# Shaping a minibinder's interface with a MurNAc-LAA domain protein

The target was a MurNAc-LAA domain-containing protein from Bacillota.

Target sequence: MTKKTKTRKWTRNIAFLMVCSLFLLMTPIHANEQANVMTATVMIDPGHGSIDSGAIAYNGQYEKDLTLEYALKIGADIQALDPTISVIYTRTDDTLQWVNENTTENFEWDDLMGRSNMVNQISPDYFLCLHFNSAEDPSAFGYEAFVRQEDTATQQVYSLMSRKFADLGYSYDLGLMSTANAPLHMVDLTNSASMLLELGFLSNEYDLSLINDPNMKDNLCMAIAQSYVETIHAR

Starting binder sequence: MEWLREGLRFVIEVSELAQASDSTDAQALLAFYRIAKAFLKYARENLDELSPEDRELYERAREAYKGFQKLFFKRFRAT

Computed backbone of the complex, before any changes:
């Protein structure tokens, strides 16, 4: 391949990438949704859904149903605490509108990409990817989260959240992990202050009993909401 | 179409380059993933308009992209 031919190929590839970049710039941006007087935007992604149940709890409950219930409660609590904070969800029911389970060649990949695409088009200030954990060992319990190493705002959210959980007597803090050495799709390919939260083990009878206690459920959701609102207000 | 053929070659080349390099920027990989998927979908929907040679180019582009997808999702895990 001659130097001139190689240079033309490079130039053409750069031009194609520039055209592709223009497509990304032409997609709707977050500002379209709210023109005035919004303090911040928090986006909440209830894990799994549709044909993907997620983990099956010790008592037979599906993770997808629990993530949705908790996500909607957290979002409502944020709105109640500060109605100037915009709350957006990837889904508000069992439907995954970004993937067709009948035509997809890889459901898991298309699901992950659809979620991250939505986050990146909206560009929220904060993004919560909500999950519950599961293990073959039924004695495993606790909550944990994953964030980018440089994301100090989301680290503050977790710090507040963990203190509030401790005050409530909720389970055990397994810690906040950095994704620097183990990248996660919903954390490292999203353009926001992103957390992936594993809010207790559905395979553990103790955690599951707390997750299903109506008072603990309300208090956990309020604690998570307060942690976001307090972090936003301290900016 | 000439631009379609060039796009299929681009998908092959970038898919193979991304598999050969560990240091490609995450945002660049994400942009490529999205655009190549959309482009290959367009090409698939217009296969009847393609010569046998261009259909084979499409299949090569599809296969190279599958290799990239596997590496991409291995690098950026679901959980």
């Amino acid at each position: 391949m001659t130097k001139k031919t190689k240079t033309r190929k490079w130039t053409r590839n750069i031009a194609f990438l520039m055209v592709c970049s223009l497509f990304l710039l032409m997609t709707p941006i977050h500002a379209n949704e709210q023109a005035n007087v919004m303090t911040a935007t928090v986006m909440i992604d209830p894990g799994h859904g549709s044909i993907d149940s997620g983990a099956i709890a010790y008592n037979g409950q599906y993770e997808k149903d629990l993530t949705l219930e908790y996500a909607l409660k957290i979002g409502a609590d944020i709105q109640a605490l500060d109605p100037t904070i915009s709350v957006i969800y990837t889904r508000t029911d069992d439907t995954l509108q970004w993937v067709n389970e009948n035509t997809t060649e890889n459901f898991e990949w298309d699901d992950l990409m659809g979620r991250s695409n939505m986050v990146n088009q909206i560009s929220p200030d904060y993004f919560l990817c909500l999950h519950f954990n599961s293990a073959e060992d039924p004695s495993a319990f606790g909550y944990e989260a994953f964030v980018r190493q440089e994301d100090t705002a989301t680290q503050q959210v977790y710090s507040l959240m963990s203190r509030k959980f401790a005050d409530l007597g909720y389970s055990y803090d397994l810690g906040l992990m950095s994704t620097a050495n183990a990248p996660l799709h919903m954390v490292d390919l999203t353009n926001s202050a992103s957390m992936l939260l594993e809010l207790g083990f559905l395979s553990n009878e103790y955690d599951l009993s707390l997750i299903n206690d109506p008072n603990m459920k309300d208090n956990l959701c309020m604690a998570i909401a307060q942690s976001y609102v307090e972090t936003i207000h301290a900016r | 179409m000439e631009w379609l053929r060039e796009g299929l070659r681009f998908v092959i080349e970038v898919s193979e380059l991304a598999q050969a390099s560990d240091s490609t920027d995450a945002q660049a990989l994400l942009a490529f993933y999205r655009i190549a998927k959309a482009f290959l979908k367009y090409a698939r929907e217009n296969l009847d308009e393609l010569s046998p040679e261009d259909r084979e180019l499409y299949e090569r582009a599809r296969e190279a992209y599958k290799g990239f997808q596997k590496l991409f999702f291995k690098r950026f895990r679901a959980t």

All structures and outcomes described here were predicted by computer models, and none was tested in an experiment.

## The binder's aromatic side chains

The first round made the mutation Phe73Tyr in the binder's third helix, where Phe73 lay against target Trp109, Leu112 and Met113. Given this mutation, the variant was expected to bind far less well than the starting design, which remained the incumbent, the best design so far. No reliable binding pose emerged. The added hydroxyl may have been costly to bury in such a hydrophobic patch.

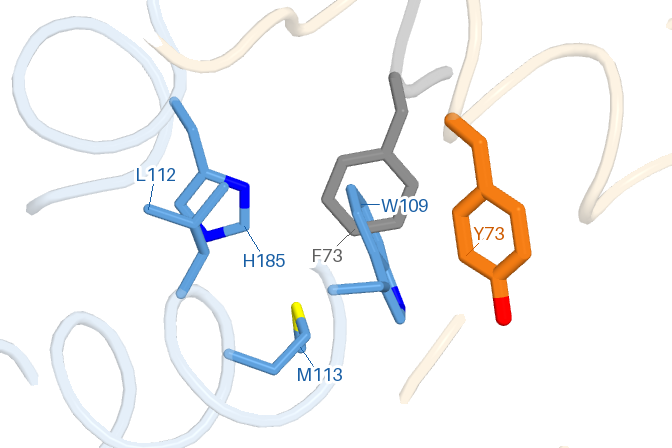
Phe73Tyr, with the old side chain in gray, the new one in orange, and target Trp109, Leu112, Met113 and His185 in blue. These views use one predicted model apiece and draw its polar contacts as dashes; the text counts only contacts that most of the models share.

Round 2 combined Phe73Tyr with Phe10Tyr, Tyr33Lys and Pro52Glu. Binder Phe10 had touched target Asn13, Phe16 and Leu17, Tyr33 had met target Met113, and Pro52 had no steady partner. The prediction was a much worse binder, with no dependable pose. Phe73Tyr alone could account for that, so the round said little about the other mutations.

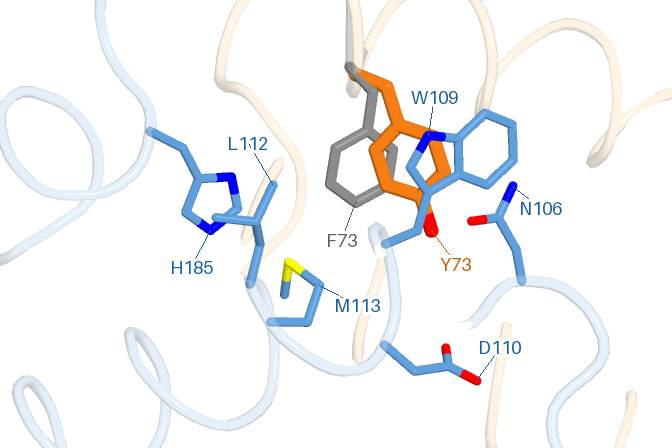
Phe73Tyr overlaid on the earlier pose, near target Trp109, Leu112 and Met113.

Round 3 tried Phe10Leu, Arg34Val, Gln69Lys and Phe73Gly. Besides replacing two rings, it altered Arg34, which hydrogen-bonded to target Asn117, and Gln69, which rested on target Trp109. Under these mutations, the interface was predicted to become far weaker. The binder could not be placed with confidence, plausibly because so much packing surface was gone.

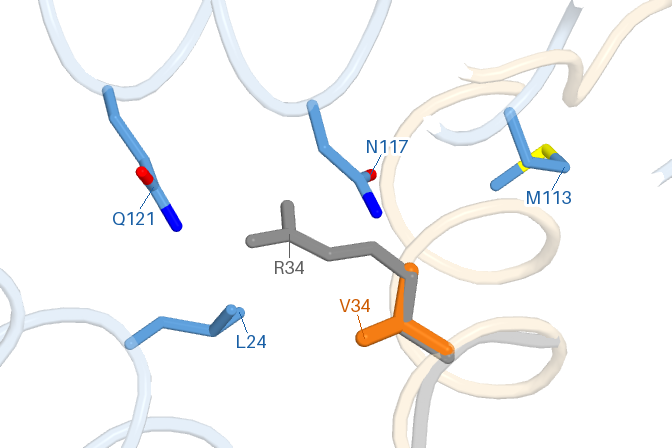
Arg34Val overlaid on the earlier pose, near target Met113, Asn117 and Gln121.

Round 4 introduced Glu13Asp, Tyr33His, Ile35Met and Phe76Gln. Glu13 had formed a salt bridge with target Lys9, Tyr33 had touched target Met113, and Ile35 had no steady contact. Phe76, in the binder's tail, had nestled against target Pro183, His185, Asp188 and Leu189. The variant was expected to fall far short of the incumbent, and it had no settled pose. Losing the ring at 76 may have mattered, but that mutation was not isolated.

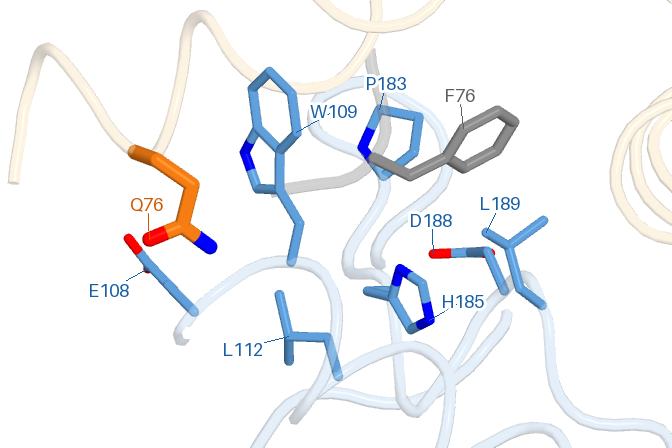
Phe76Gln overlaid on the earlier pose, near target Pro183, His185, Asp188 and Leu189.

## The first helix and the target's N-terminal segment

Round 5 made Glu13Leu, replacing the binder glutamate that paired with target Lys9. This was probably a worse binder, according to the model, which found no reliable pose. Leucine cannot form a salt bridge, so the lost charge pairing was a likely cause.

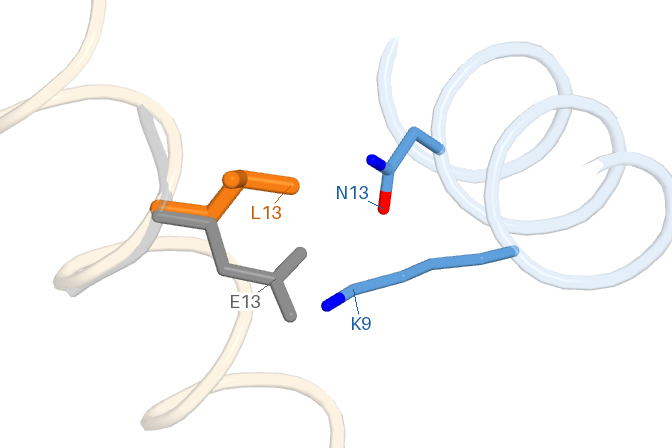
Glu13Leu overlaid on the earlier pose, beside target Lys9 and Asn13.

Round 6 tested Phe10Ile, at the ring that lay against target Asn13, Phe16 and Leu17. Under this mutation, the computed interface became much weaker, and the pose was uncertain. A short, β-branched side chain may have been unable to cover the same surface.

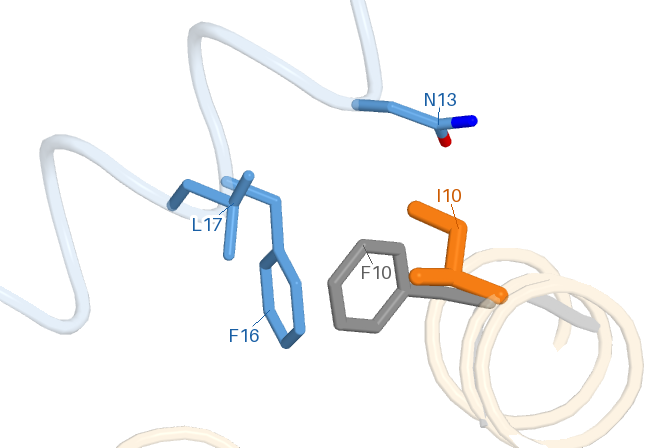
Phe10Ile overlaid on the earlier pose, beside target Asn13, Phe16 and Leu17.

Round 7 changed the same ring with Phe10Leu. Given leucine, the variant was expected to trail the incumbent by a wide margin, again without a dependable pose. Together, the two aliphatic replacements suggested that hydrophobicity alone did not substitute for phenylalanine's size and flat shape.

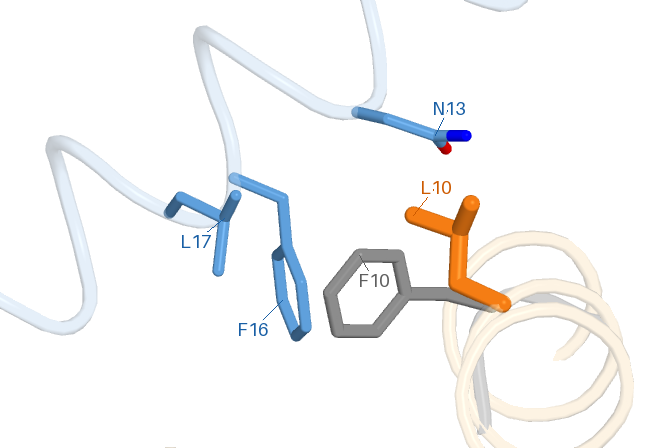
Phe10Leu overlaid on the earlier pose, beside target Asn13, Phe16 and Leu17.

## The binder's tail and second helix

Round 8 made Phe76Tyr, adding a hydroxyl to the ring that met target Pro183, His185, Asp188 and Leu189. The prediction was a far better binder, and it became the incumbent.

Tyr76 kept those partners except His185, and the pose shifted. Binder Ala26, Leu29 and Leu30 gained packing against target Leu189, Met113 and Asn117, respectively. Meanwhile, Arg34 lost its hydrogen bond to target Asn117, Lys37 its salt bridge to target Asp110, and Lys70 its contact with target Trp109. This partly polar site probably accommodated a hydroxyl better than the patch around binder position 73, although the gain may have come through the wider repacking.

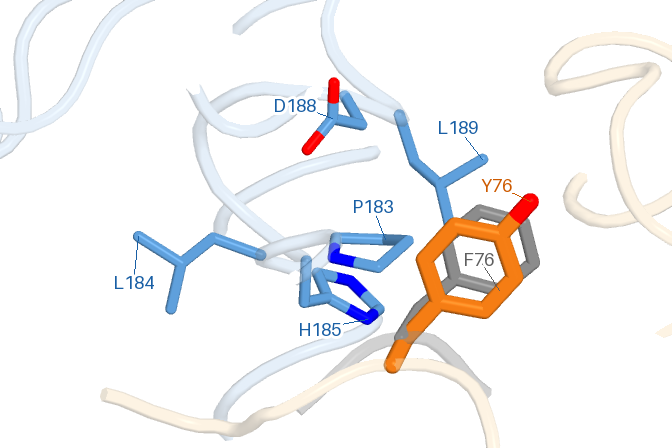
Phe76Tyr among target Pro183, Leu184, His185, Asp188 and Leu189.

Round 9 applied Arg34Leu, Lys37Ser, Phe72Val and Tyr76Arg. Arg34 and Lys37 now only grazed the target, whereas Phe72 contacted its Trp109, His185 and Leu189, and Tyr76 its Pro183, Asp188 and Leu189. With these mutations, the interface was predicted to weaken greatly. No trustworthy pose remained, perhaps because two well-packed rings were removed at once.

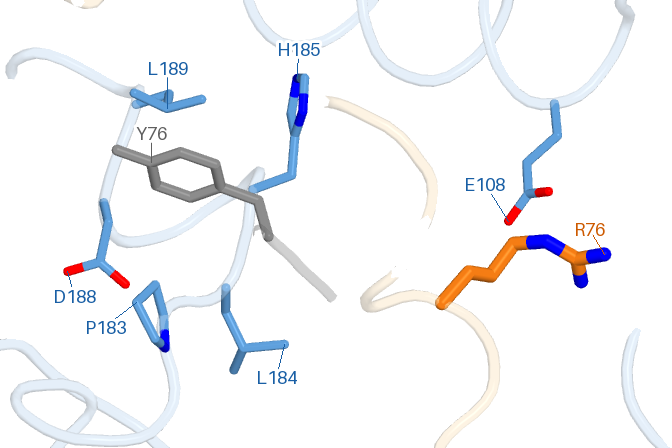
Tyr76Arg overlaid on the earlier pose, near target Pro183, His185, Asp188 and Leu189.

Round 10 made Leu30Tyr in the second helix, where leucine touched target Met113, Ser116, Asn117 and Asn120. Given this mutation, the variant was expected to surpass the incumbent, and Tyr30 was carried forward with Tyr76. The new ring lay against target Leu24, Met113 and Asn117 and hydrogen-bonded to Asn117. Elsewhere, Tyr76 regained target His185 and Thr79 reached target His131, while Arg62 lost its packing against target Glu105. Tyrosine likely suited this mixed surface by offering both a broad face and a polar tip.

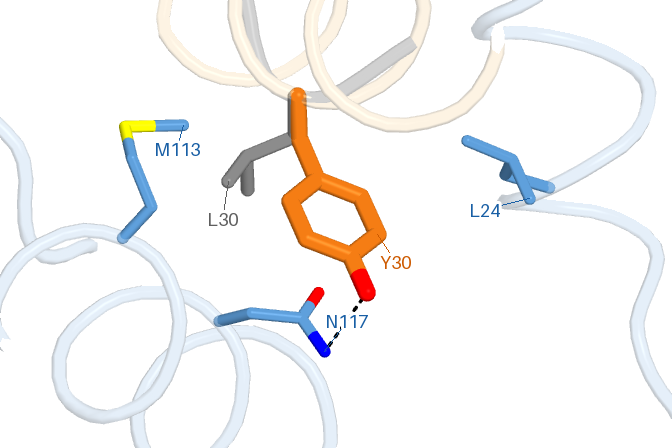
Leu30Tyr near target Leu24, Met113 and Asn117, with the old binder overlaid on the new pose.

Round 11 tried Thr79Arg at the binder's last residue, which rested on target His131. The model rated it a probably neutral change, and it was not kept. Arg79 retained that contact, formed salt bridges with target Glu63 and Glu198, and hydrogen-bonded to target His48 and the Phe132 backbone. Binder Arg77 also bonded to the backbone of target Ala182. These additions did not explain the flat result, though the cost of desolvating and ordering a flexible arginine may have offset them.

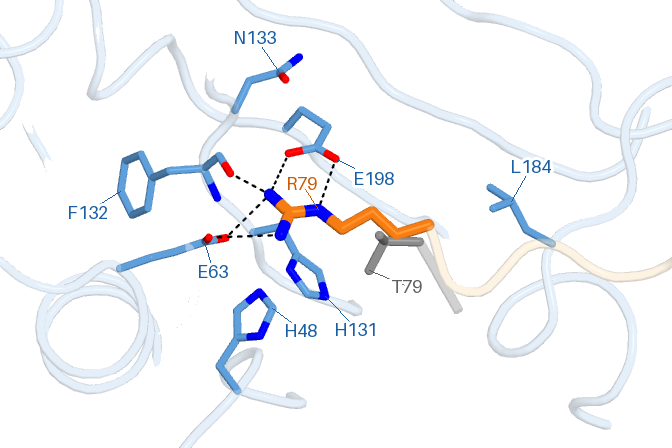
Thr79Arg among target His48, Glu63, His131, Phe132 and Glu198.

## Target Trp109 and the surrounding contacts

Round 12 combined Val14Phe, Phe32Lys, Phe68Val and Phe72Arg. The first two positions had no steady target contact, but Phe68 and Phe72 both pressed against target Trp109. Under this set, the modelled interface became far weaker, with no reliable pose. Lost packing around the tryptophan or a disturbed binder fold could have been responsible.

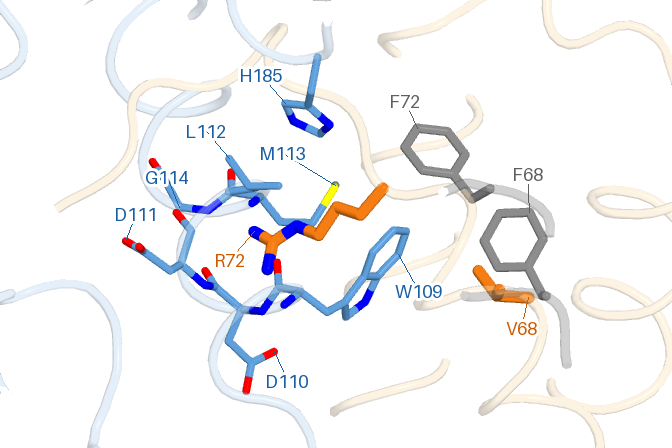
Phe72Arg and Phe68Val overlaid on the earlier pose, near target Trp109, Met113 and His185.

Round 13 made Tyr33Ala, at a residue that touched target Trp109, Asp110 and Met113 and hydrogen-bonded to Asp110. The variant was expected to bind far less well than the incumbent. Ala33 reached only Trp109. Binder Tyr30 gained hydrogen bonds to target Ser116 and the Asn117 backbone, but Leu29 lost target Met113 and Gln69 lost target Asn106. A methyl group probably left much of the ring's space unfilled.

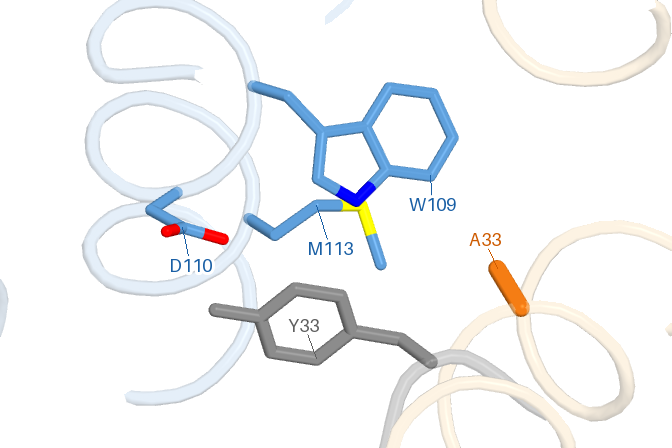
Tyr33Ala beside target Trp109, Asp110 and Met113.

Round 14 joined Tyr33Ala and Thr79Arg with Lys37Asp and Phe72Met. Tyr33 and Thr79 had the contacts already described, Lys37 brushed target Trp98, and Phe72 met target Trp109, His185 and Leu189. The prediction was a better binder, and all four mutations entered the incumbent.

In a shifted pose, Ala33 touched target Trp109 and Met113, and Met72 lay against Trp109. Asp37 both packed against that tryptophan and hydrogen-bonded to it, despite the nearby negative charge of target Asp110. Arg79 made its round 11 contacts and added a hydrogen bond to target His131. Since Tyr33Ala alone had been strongly unfavorable and Thr79Arg neutral, the benefit seemed to depend on the combination. Perhaps a small residue at 33 let the binder settle differently once positions 37 and 72 had changed.

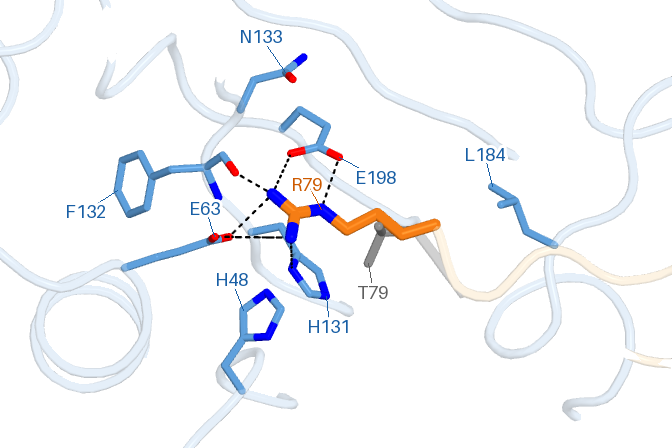
Thr79Arg with target His48, Glu63, His131, Phe132 and Glu198.

Round 15 tested Glu6Asp, Ala33Gln, Phe68Leu and Arg77Lys. Glu6 had no steady partner, Ala33 and Phe68 both touched target Trp109, and Arg77 made backbone-to-backbone hydrogen bonds with target Pro183 and His185 while resting on Leu184. Under these mutations, the interface was predicted to become weaker. Lys77 preserved the arginine's contacts and Gln33 bonded to target Asp110, but neither Gln33 nor Leu68 held Trp109. The pose moved, and Tyr30 lost its bonds to target Ser116 and the Asn117 backbone. Positions 33 and 68 were therefore likelier causes than 77, though none was isolated.

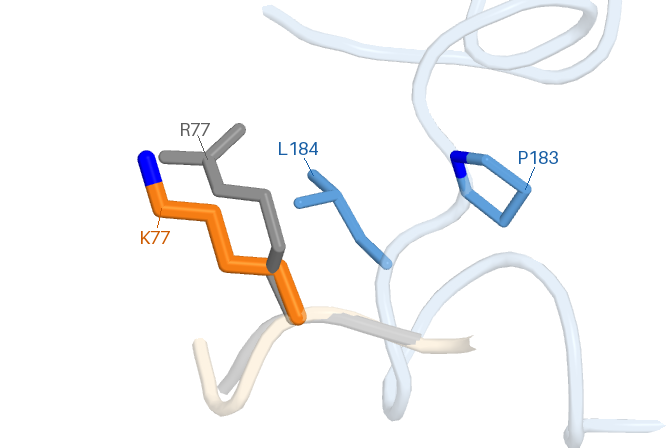
Arg77Lys beside target Pro183 and Leu184.

Round 16 made Arg44Lys in the second helix, where arginine formed a salt bridge with target Glu105. Given lysine, the variant was expected to roughly equal the incumbent, which stayed in place. Lys44 kept the bridge and hydrogen-bonded to the backbone of target Thr103, suggesting that either positive side chain could serve.

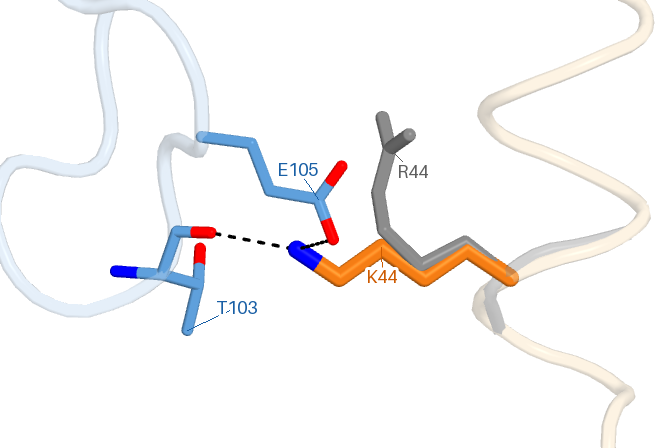
Arg44Lys near target Thr103 and Glu105, with the old binder overlaid on the new pose.

Round 17 tried Asp37Leu, replacing the aspartate that bonded to target Trp109 and sat near target Asp110. The model judged it probably a worse binder, so Asp37 was retained. Leu37 only skimmed those residues, Tyr30 lost hydrogen bonds to target Asn117 and Asn120, and Arg34 lost its packing against Asn117. The bond to tryptophan apparently outweighed any relief from charge repulsion.

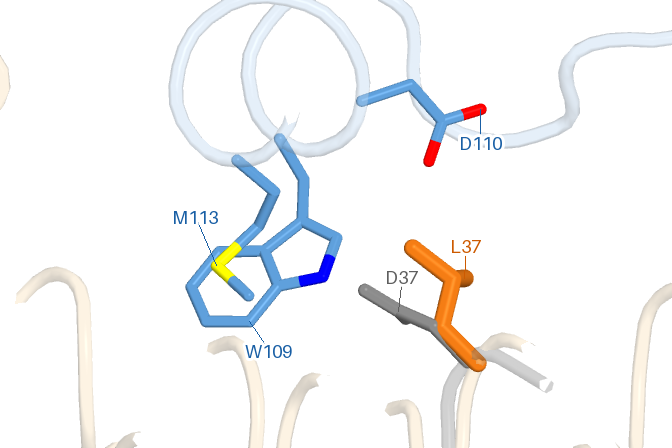
Asp37Leu beside target Trp109, Asp110 and Met113.

## The whole interface

The best design came from round 14 and carried Leu30Tyr, Tyr33Ala, Lys37Asp, Phe72Met, Phe76Tyr and Thr79Arg. It was predicted to bind far better than the start, with a confidently modelled interface.

Final binder sequence: MEWLREGLRFVIEVSELAQASDSTDAQALYAFARIADAFLKYARENLDELSPEDRELYERAREAYKGFQKLMFKRYRAR

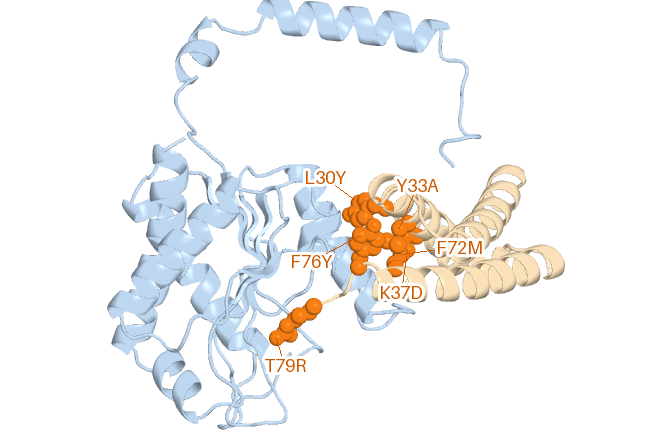
The final complex, with the target in pale blue, the binder in pale orange, and side chains that differ from the start as orange spheres.

The predictions favored enclosing target Trp109 with binder Tyr65, Phe68, Gln69, Met72 and Phe73, with Asp37 as a hydrogen-bond acceptor. Alanine at 33 was favored only alongside its round 14 partners. Tyrosines suited positions 30 and 76, where the target mixed polar and hydrophobic groups. Positive side chains at 44 and 62 paired with target Glu105, and position 77 held the target largely through its backbone. Arg79 reached target Glu63 and Glu198, though it brought no predicted gain alone.

The predictions disfavored a hydroxyl at 73, leucine at 37, and combinations that swapped interface rings for much smaller or charged side chains without compensating contacts. In the starting design they also favored keeping Phe10 and Glu13, although neither was among the final interface contacts.